The target is a cytidyltransferase-like domain-containing protein from the Patescibacteria group.

Target sequence: MRFTTEKIKTPDELARIVRALQAEGLTIVHCHGVFDLVHLGHVNYFEEAKKRGDFVYVGVIADAYVRKGPGRPWFSEIQRLTWVAALESVDYVVLNEEEGPWSLMRTIRPNLYTKGEDHLPMLADPSHGIHEDIRVMESIGGRVIFTPSLLIHSSDLFRSLGLERDR

Starting nanobody, numbered sequentially along the chain: QVQLQESGGGLVQAGGSLRLSCAASGSIGPFAPSGWYRQAPGKQRELVAAILNGTDIVYANSVKGRFTISRDNAANTVYLQMNSLKPEDTAVYYCNVVTKDPGNVYEIYWGQGTQVTVSS

Co-folded model of the target and the binder:
Amino acid sequence: MRFTTEKIKTPDELARIVRALQAEGLTIVHCHGVFDLVHLGHVNYFEEAKKRGDFVYVGVIADAYVRKGPGRPWFSEIQRLTWVAALESVDYVVLNEEEGPWSLMRTIRPNLYTKGEDHLPMLADPSHGIHEDIRVMESIGGRVIFTPSLLIHSSDLFRSLGLERDR
Amino acid sequence: QVQLQESGGGLVQAGGSLRLSCAASGSIGPFAPSGWYRQAPGKQRELVAAILNGTDIVYANSVKGRFTISRDNAANTVYLQMNSLKPEDTAVYYCNVVTKDPGNVYEIYWGQGTQVTVSS
């Protein structure tokens, strides 16, 4: 069993771990977000990422960079790091101390960066940070992938968990 | 494992026209996001035009009214009609398509680029 504090890393610590894992031929996946209140959509996001690589780390946006308005985030960056670290599909967590994931990408150099498919429309906005995500990942020899998104409805949740309501 | 093949680039005088084509190696689906990008020397690659959900077309302000993106789903080909070309349009032009791989994730597939040079 891994305690959550064992999964929380600095960018430099994580970079060393990732380099060692990649030297063994392993694929490292970077997930990114605020994760103020983790829900099934976030769990799905991390599980889809874990299907595409050997290790998943999550960059959690620091309090100073959350753009959710007054009273947000509801949970501090330490609480959000710890909460995300508790998830089975998450191998490491790291604080993201800037507006986008770009410094972490350059420092850690993951193989893959994941976004949900719900972000595909952002490709049409020339000013959206997704274009920088793509450029930075390409510059380090990695790729951006878009994983299936989970739309949360109670009936769909029951079906995905194998709890059918027919009959 | 989609492969993209670009054609139609070249040298043209200012005021001229070119039509770029980007042929995909297989069906890319009628609603797969597709786009044209360009990179001039010393600059970052920038979006020129994109088709998102078949009818959602976006242009960069610098090309609006002069360039037209279109798509032939039967031919799995994306086009860029470039009219009233200016020296500032000189760049390597790349197409992309965002489509699902066998692992059921969307990935970005890029062409190798085609040079467009507009002389004054």

All structures and outcomes described here are computed, and none has been measured in an experiment.

The first candidate changes E to Q at position 107, in the binder's CDR3, and is predicted to be harmless. E107 forms a salt bridge with the target's R143 and lies against I145 on the same strand. Glutamine keeps the I145 contact and hydrogen-bonds to the arginine, so the negative charge seems dispensable. With nothing gained, the starting design remains the template.

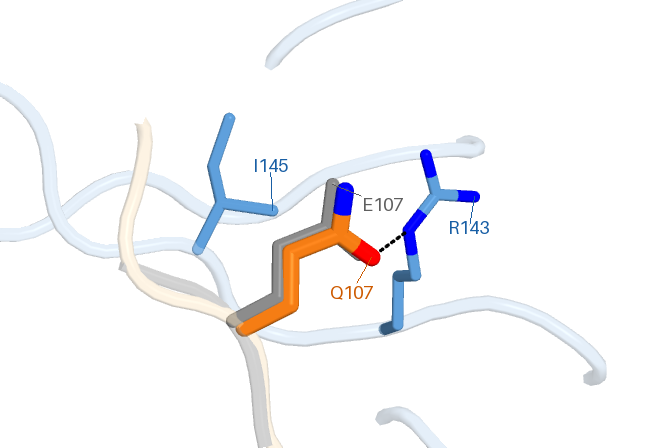
E to Q at position 107 beside the target's R143 and I145, with the old side chain gray, the new one orange and target residues blue. The close-ups each come from a single predicted structure, whose polar contacts are dashed; some don't hold up in repeat predictions, and the text doesn't count them.

With Y to I at position 106, also in CDR3, predicted affinity decreases sharply. The tyrosine rests against the target's E117, L120 and F146, and its backbone hydrogen-bonds to that of F146. With isoleucine, the model cannot place the binder reliably, so there are no new contacts to compare. A shorter, branched side chain may be unable to cover the surface the ring occupies.

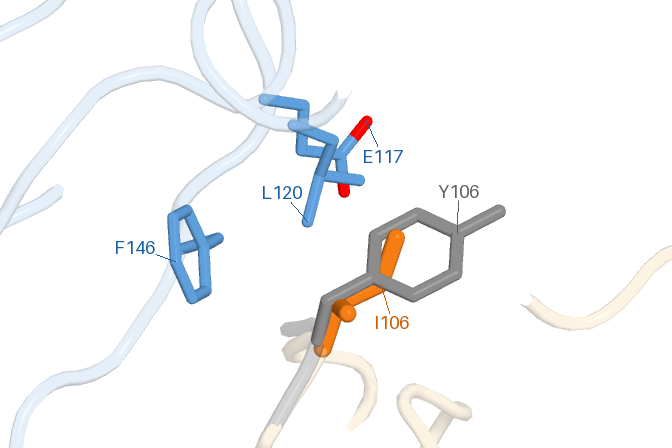
Y to I at position 106, with the target's E117, L120 and F146.

The next candidate combines P to Y at position 33, G to S at position 103 and E to Y at position 107, and is computed to be favorable. In CDR1, the proline makes no lasting contact, whereas Y33 lies against the target's helical residues L123 and A124 and hydrogen-bonds to the L123 backbone. In CDR3, S103 hydrogen-bonds to the target's R52, as the glycine did through its backbone. Y107 gives up the salt bridge and settles against R143 and I145. The added aromatic surface could explain the gain, but no single substitution can take the credit. All three enter the template.

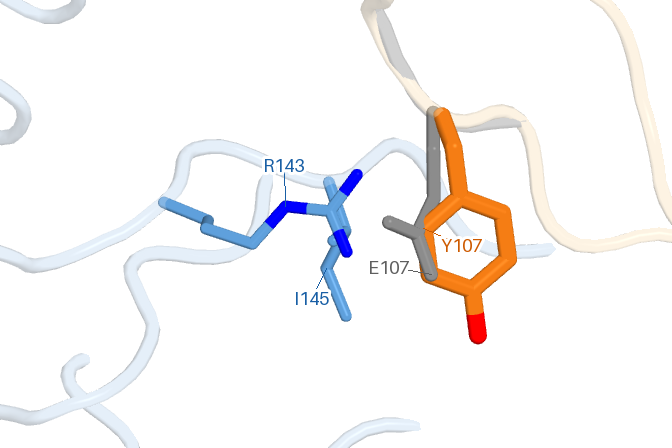
E to Y at position 107, with the target's R143 and I145.

Changing S to N at position 103 leaves predicted affinity essentially unchanged. The serine's hydrogen bond to the target's R52 gives way to glancing contact with R52 and P148, which suggests that this bond contributes little. The template keeps serine.

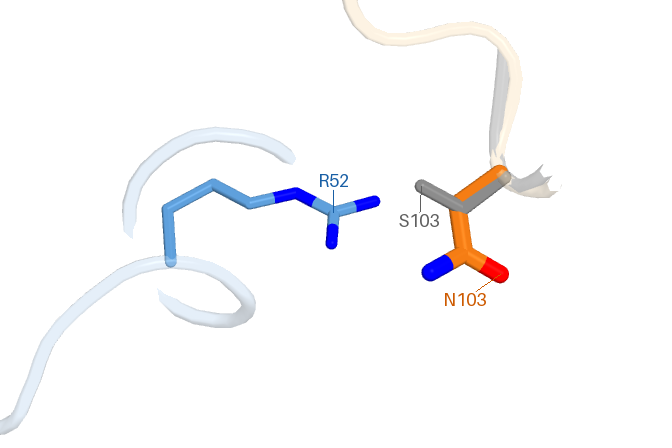
S to N at position 103, near the target's R52.

L to I at position 52, in the binder's CDR2, is strongly disfavored by the calculation. Leucine sits against the target's P121, while isoleucine touches A124 instead. Farther off, the binder's Q44 loses contact with the target's R135, and S103 loses its hydrogen bond. The two side chains are equally large and similarly hydrophobic, so shape is the likely issue: branching nearer the backbone may alter how the whole binder sits.

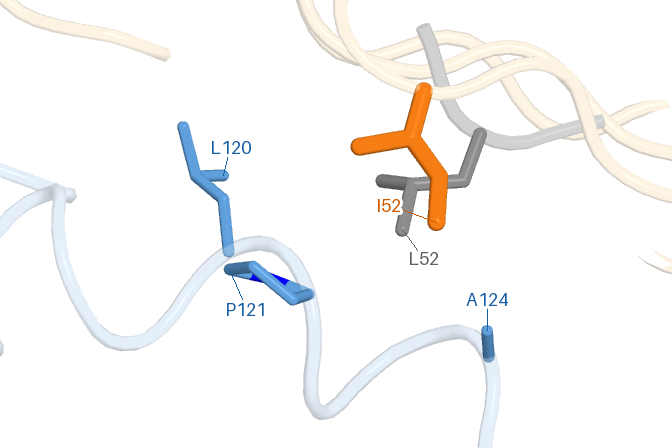
L to I at binder position 52, with the target's L120, P121 and A124.

Together, S to D at position 103, Y to L at position 106 and I to M at position 108 are predicted to be harmful. D103 only grazes the target's R52, despite its complementary charge. L106 keeps the backbone bond and the contacts with E117 and F146 but misses L120, which the binder's L52 now touches. M108 retains the target's I134 and trades V144 and F146 for L123. Poorer coverage of the hydrophobic patch around F146 is a plausible cause, though the substitutions cannot be separated.

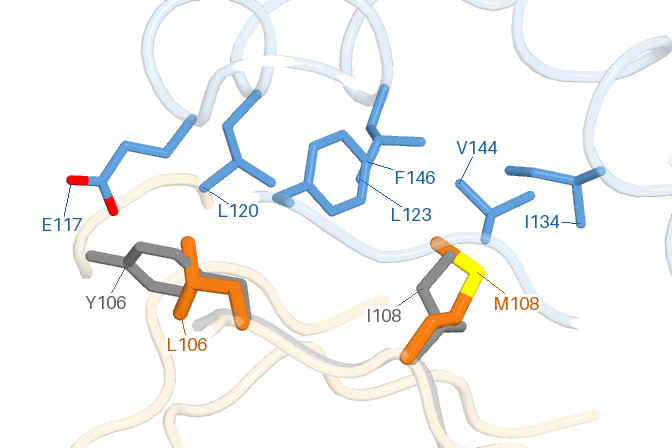
Y to L at position 106 and I to M at position 108, with target residues including L120, I134 and F146.

A candidate carrying Y to G at position 33, Y to H at position 106 and Y to R at position 107 is computed to be unfavorable. Glycine gives up the tyrosine's hold on the target's L123 and A124. H106 preserves the L120 and F146 contacts and hydrogen-bonds to E117, but R107 loses I145 and brings a positive charge close to R143. The binder's S103 now bonds to the target's R52 through its backbone. The lost CDR1 contact and the charge repulsion are both reasonable suspects.

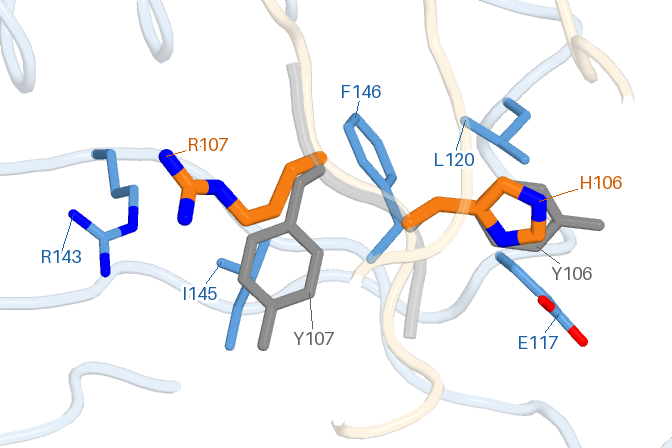
Y to H at position 106 and Y to R at position 107, with target residues including E117, F146 and R143.

Predicted affinity falls steeply with L to I at position 52, V to L at position 98 and S to D at position 103. I52 again moves from the target's P121 to A124. In CDR3, V98 only brushes L120 and L123, while the longer leucine reaches L123 and F146. D103 bonds to the target's R52 through its backbone, and the binder's K100 gains a salt bridge to E117. However, Y33 loses its hydrogen bond and the framework's Y37 leaves the target's H131. Since I52 is very costly alone, it may account for the result, leaving the worth of L98 unknown.

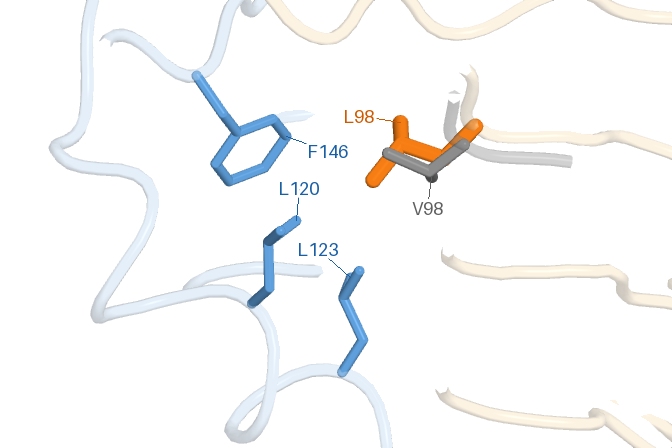
V to L at position 98, with the target's L120, L123 and F146.

The calculation disfavors the combination of Y to I at position 33, S to K at position 103 and Y to F at position 106. I33 still touches the target's L123 but loses A124 and the hydrogen bond. K103 bonds to the target's R52 through its backbone while placing like charges close together. F106 reproduces the tyrosine's contacts, so suspicion falls more on the other two substitutions, although phenylalanine is not tested alone.

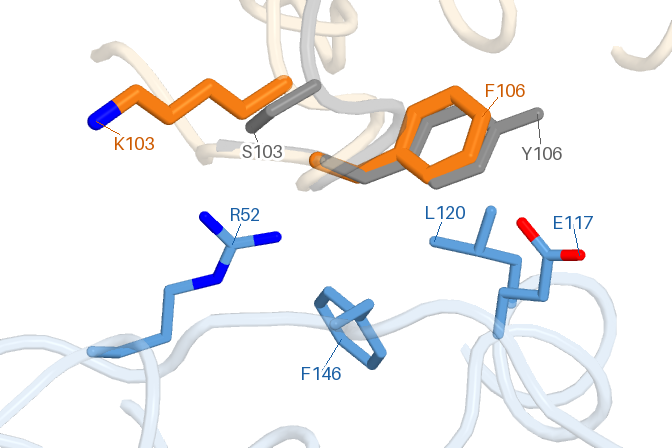
Y to F at position 106 and S to K at position 103, with the target's R52, E117, L120 and F146.

On its own, Y to E at position 106 is predicted to be harmful. Glutamate keeps the backbone bond and side-chain contact with the target's F146, but loses L120 and puts a negative charge beside E117. The binder's S103 also loses its hydrogen bond. Backbone pairing is apparently not enough, and this partly hydrophobic, partly acidic site seems better suited to a neutral ring.

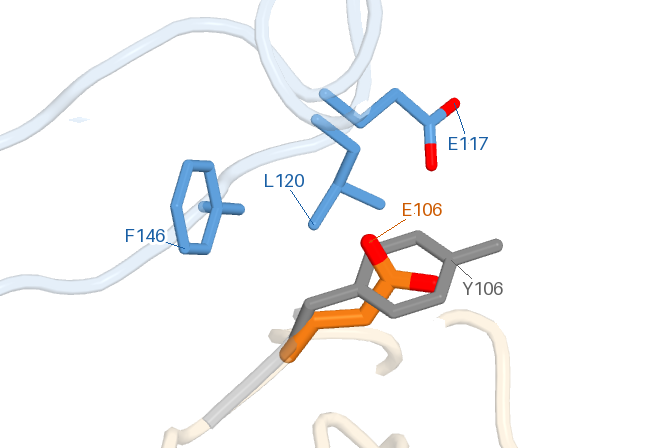
Y to E at position 106, with the target's E117, L120 and F146.

With V to S at position 58, in CDR2, predicted affinity increases. Valine simply rests against the target's A124, whereas serine hydrogen-bonds to that residue's backbone. The framework's L47 also gains contact with the target's H131. A small hydroxyl probably suits this spot because it can satisfy a backbone polar group that valine can only cover. S58 joins the template.

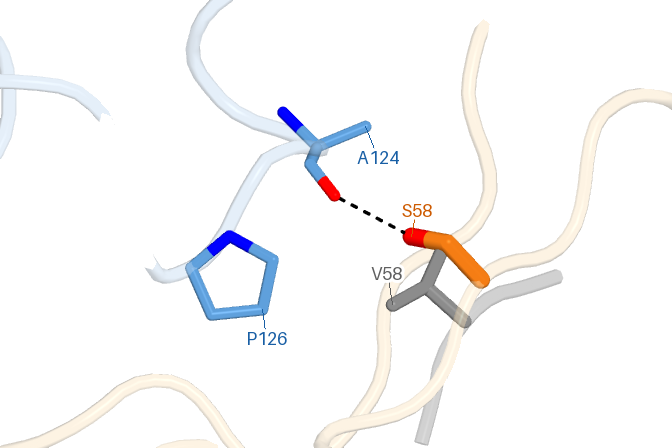
V to S at position 58, with the target's A124 and P126.

Nearby in CDR2, D to T at position 56 is predicted to be helpful. Neither residue makes a persistent contact with the target, so the interface does not explain the gain. An effect on loop shape or overall charge is possible but speculative. T56 is carried forward.

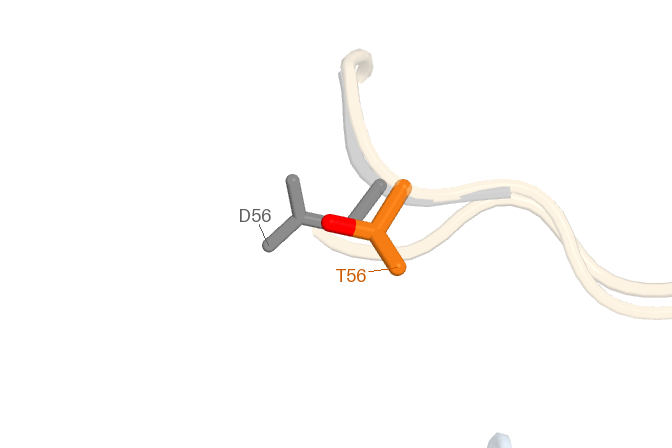
D to T at position 56, with no target residue close enough to be drawn.

The candidate with L to M at position 52, V to L at position 105 and Y to D at position 107 is computed to be strongly unfavorable. M52 keeps the target's P121 and adds L120. In CDR3, L105 stays against the target's R52 but moves from I145 to T147 and P148. D107 forms a salt bridge with R143 in place of the ring's contacts with R143 and I145. Both CDR3 substitutions thus leave I145, which may matter, although the methionine could also be responsible. The salt bridge does not rescue the combination.

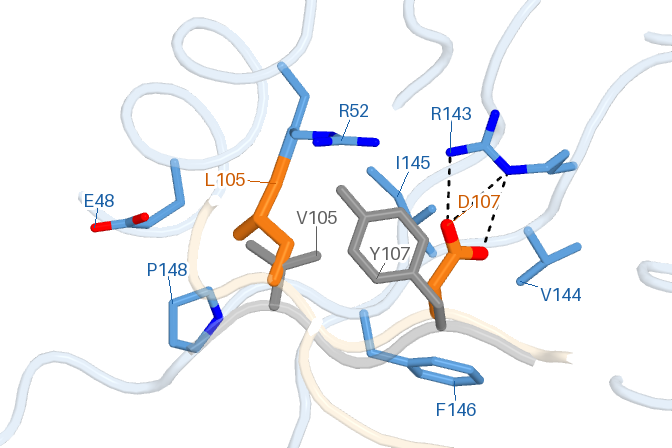
V to L at position 105 and Y to D at position 107, with target residues including R52, R143, I145 and P148.

S to N at position 103, now made on the template containing T56 and S58, is predicted to be harmless. This time asparagine reaches the target's R52 through a backbone hydrogen bond, replacing the serine's bond. The details of this contact again seem to matter little, and serine stays.

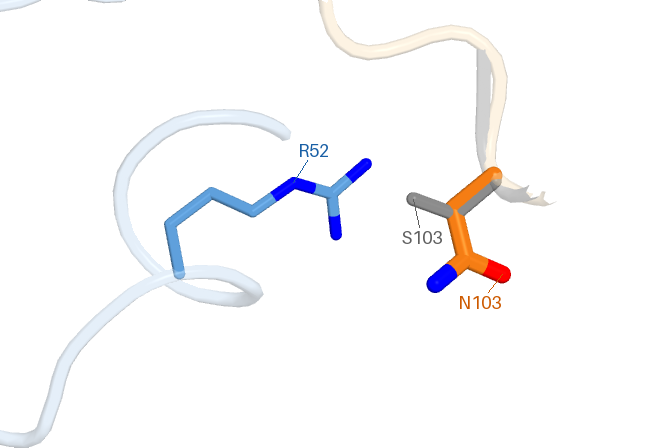
S to N at position 103 on the updated template, beside the target's R52.

Y to W at position 33 brings a large decrease in predicted affinity. Tryptophan still lies against the target's L123 and A124 but loses the hydrogen bond to the L123 backbone. The framework suffers too: Y37 leaves the target's H131, L47 leaves A124, and R45 loses its backbone hydrogen bond to R135. The bulkier ring, lacking tyrosine's hydroxyl, probably nudges the binder out of position.

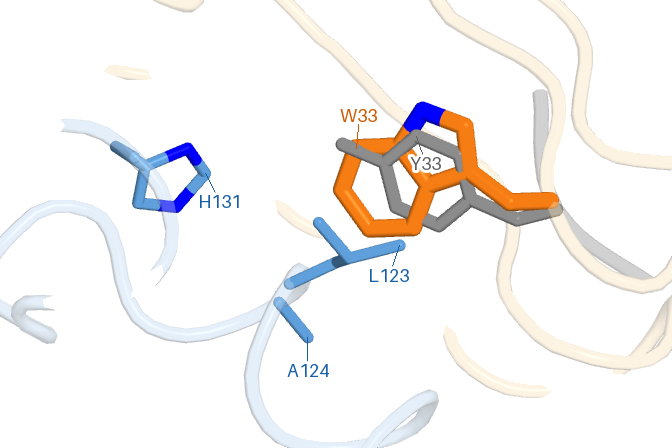
Y to W at position 33, with the target's L123, A124 and H131.

The best design is therefore the template carrying Y33, T56, S58, S103 and Y107. The calculation favors it strongly over the starting nanobody and models its interface with confidence.

Final sequence: QVQLQESGGGLVQAGGSLRLSCAASGSIGPFAYSGWYRQAPGKQRELVAAILNGTTISYANSVKGRFTISRDNAANTVYLQMNSLKPEDTAVYYCNVVTKDPSNVYYIYWGQGTQVTVSS

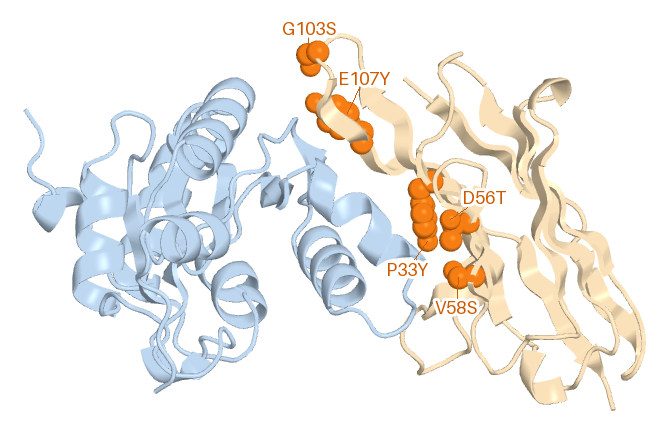
The whole final complex, with the target pale blue, the binder pale orange and the side chains that differ from the start as orange spheres.

For this target, the predictions favor a CDR3 that lies along the strand from R143 to F146. Binder position 106 does best with tyrosine, covering the target's E117, L120 and F146 while pairing with the F146 backbone. The best design supports it with V105 and Y107 against the target's I145, and I108 against I134 and F146. Position 107 does not appear to need a negative charge, and position 103 accepts either serine or asparagine.

Along the target's P121 to A124, the predictions favor leucine at binder position 52, with tyrosine at 33 and serine at 58 to hydrogen-bond to the backbone. Threonine is preferred to aspartate at 56, for no visible reason. The framework's Y37, Q44, R45, L47 and W110, never varied here, complete the modelled interface around the target's P126, H131, R135 and E138.

The clearest things to avoid are isoleucine at binder position 52 or 106, glutamate at 106 and tryptophan at 33. Positive charges beside the target's R52 or R143 also look unpromising, though they appear only in combinations.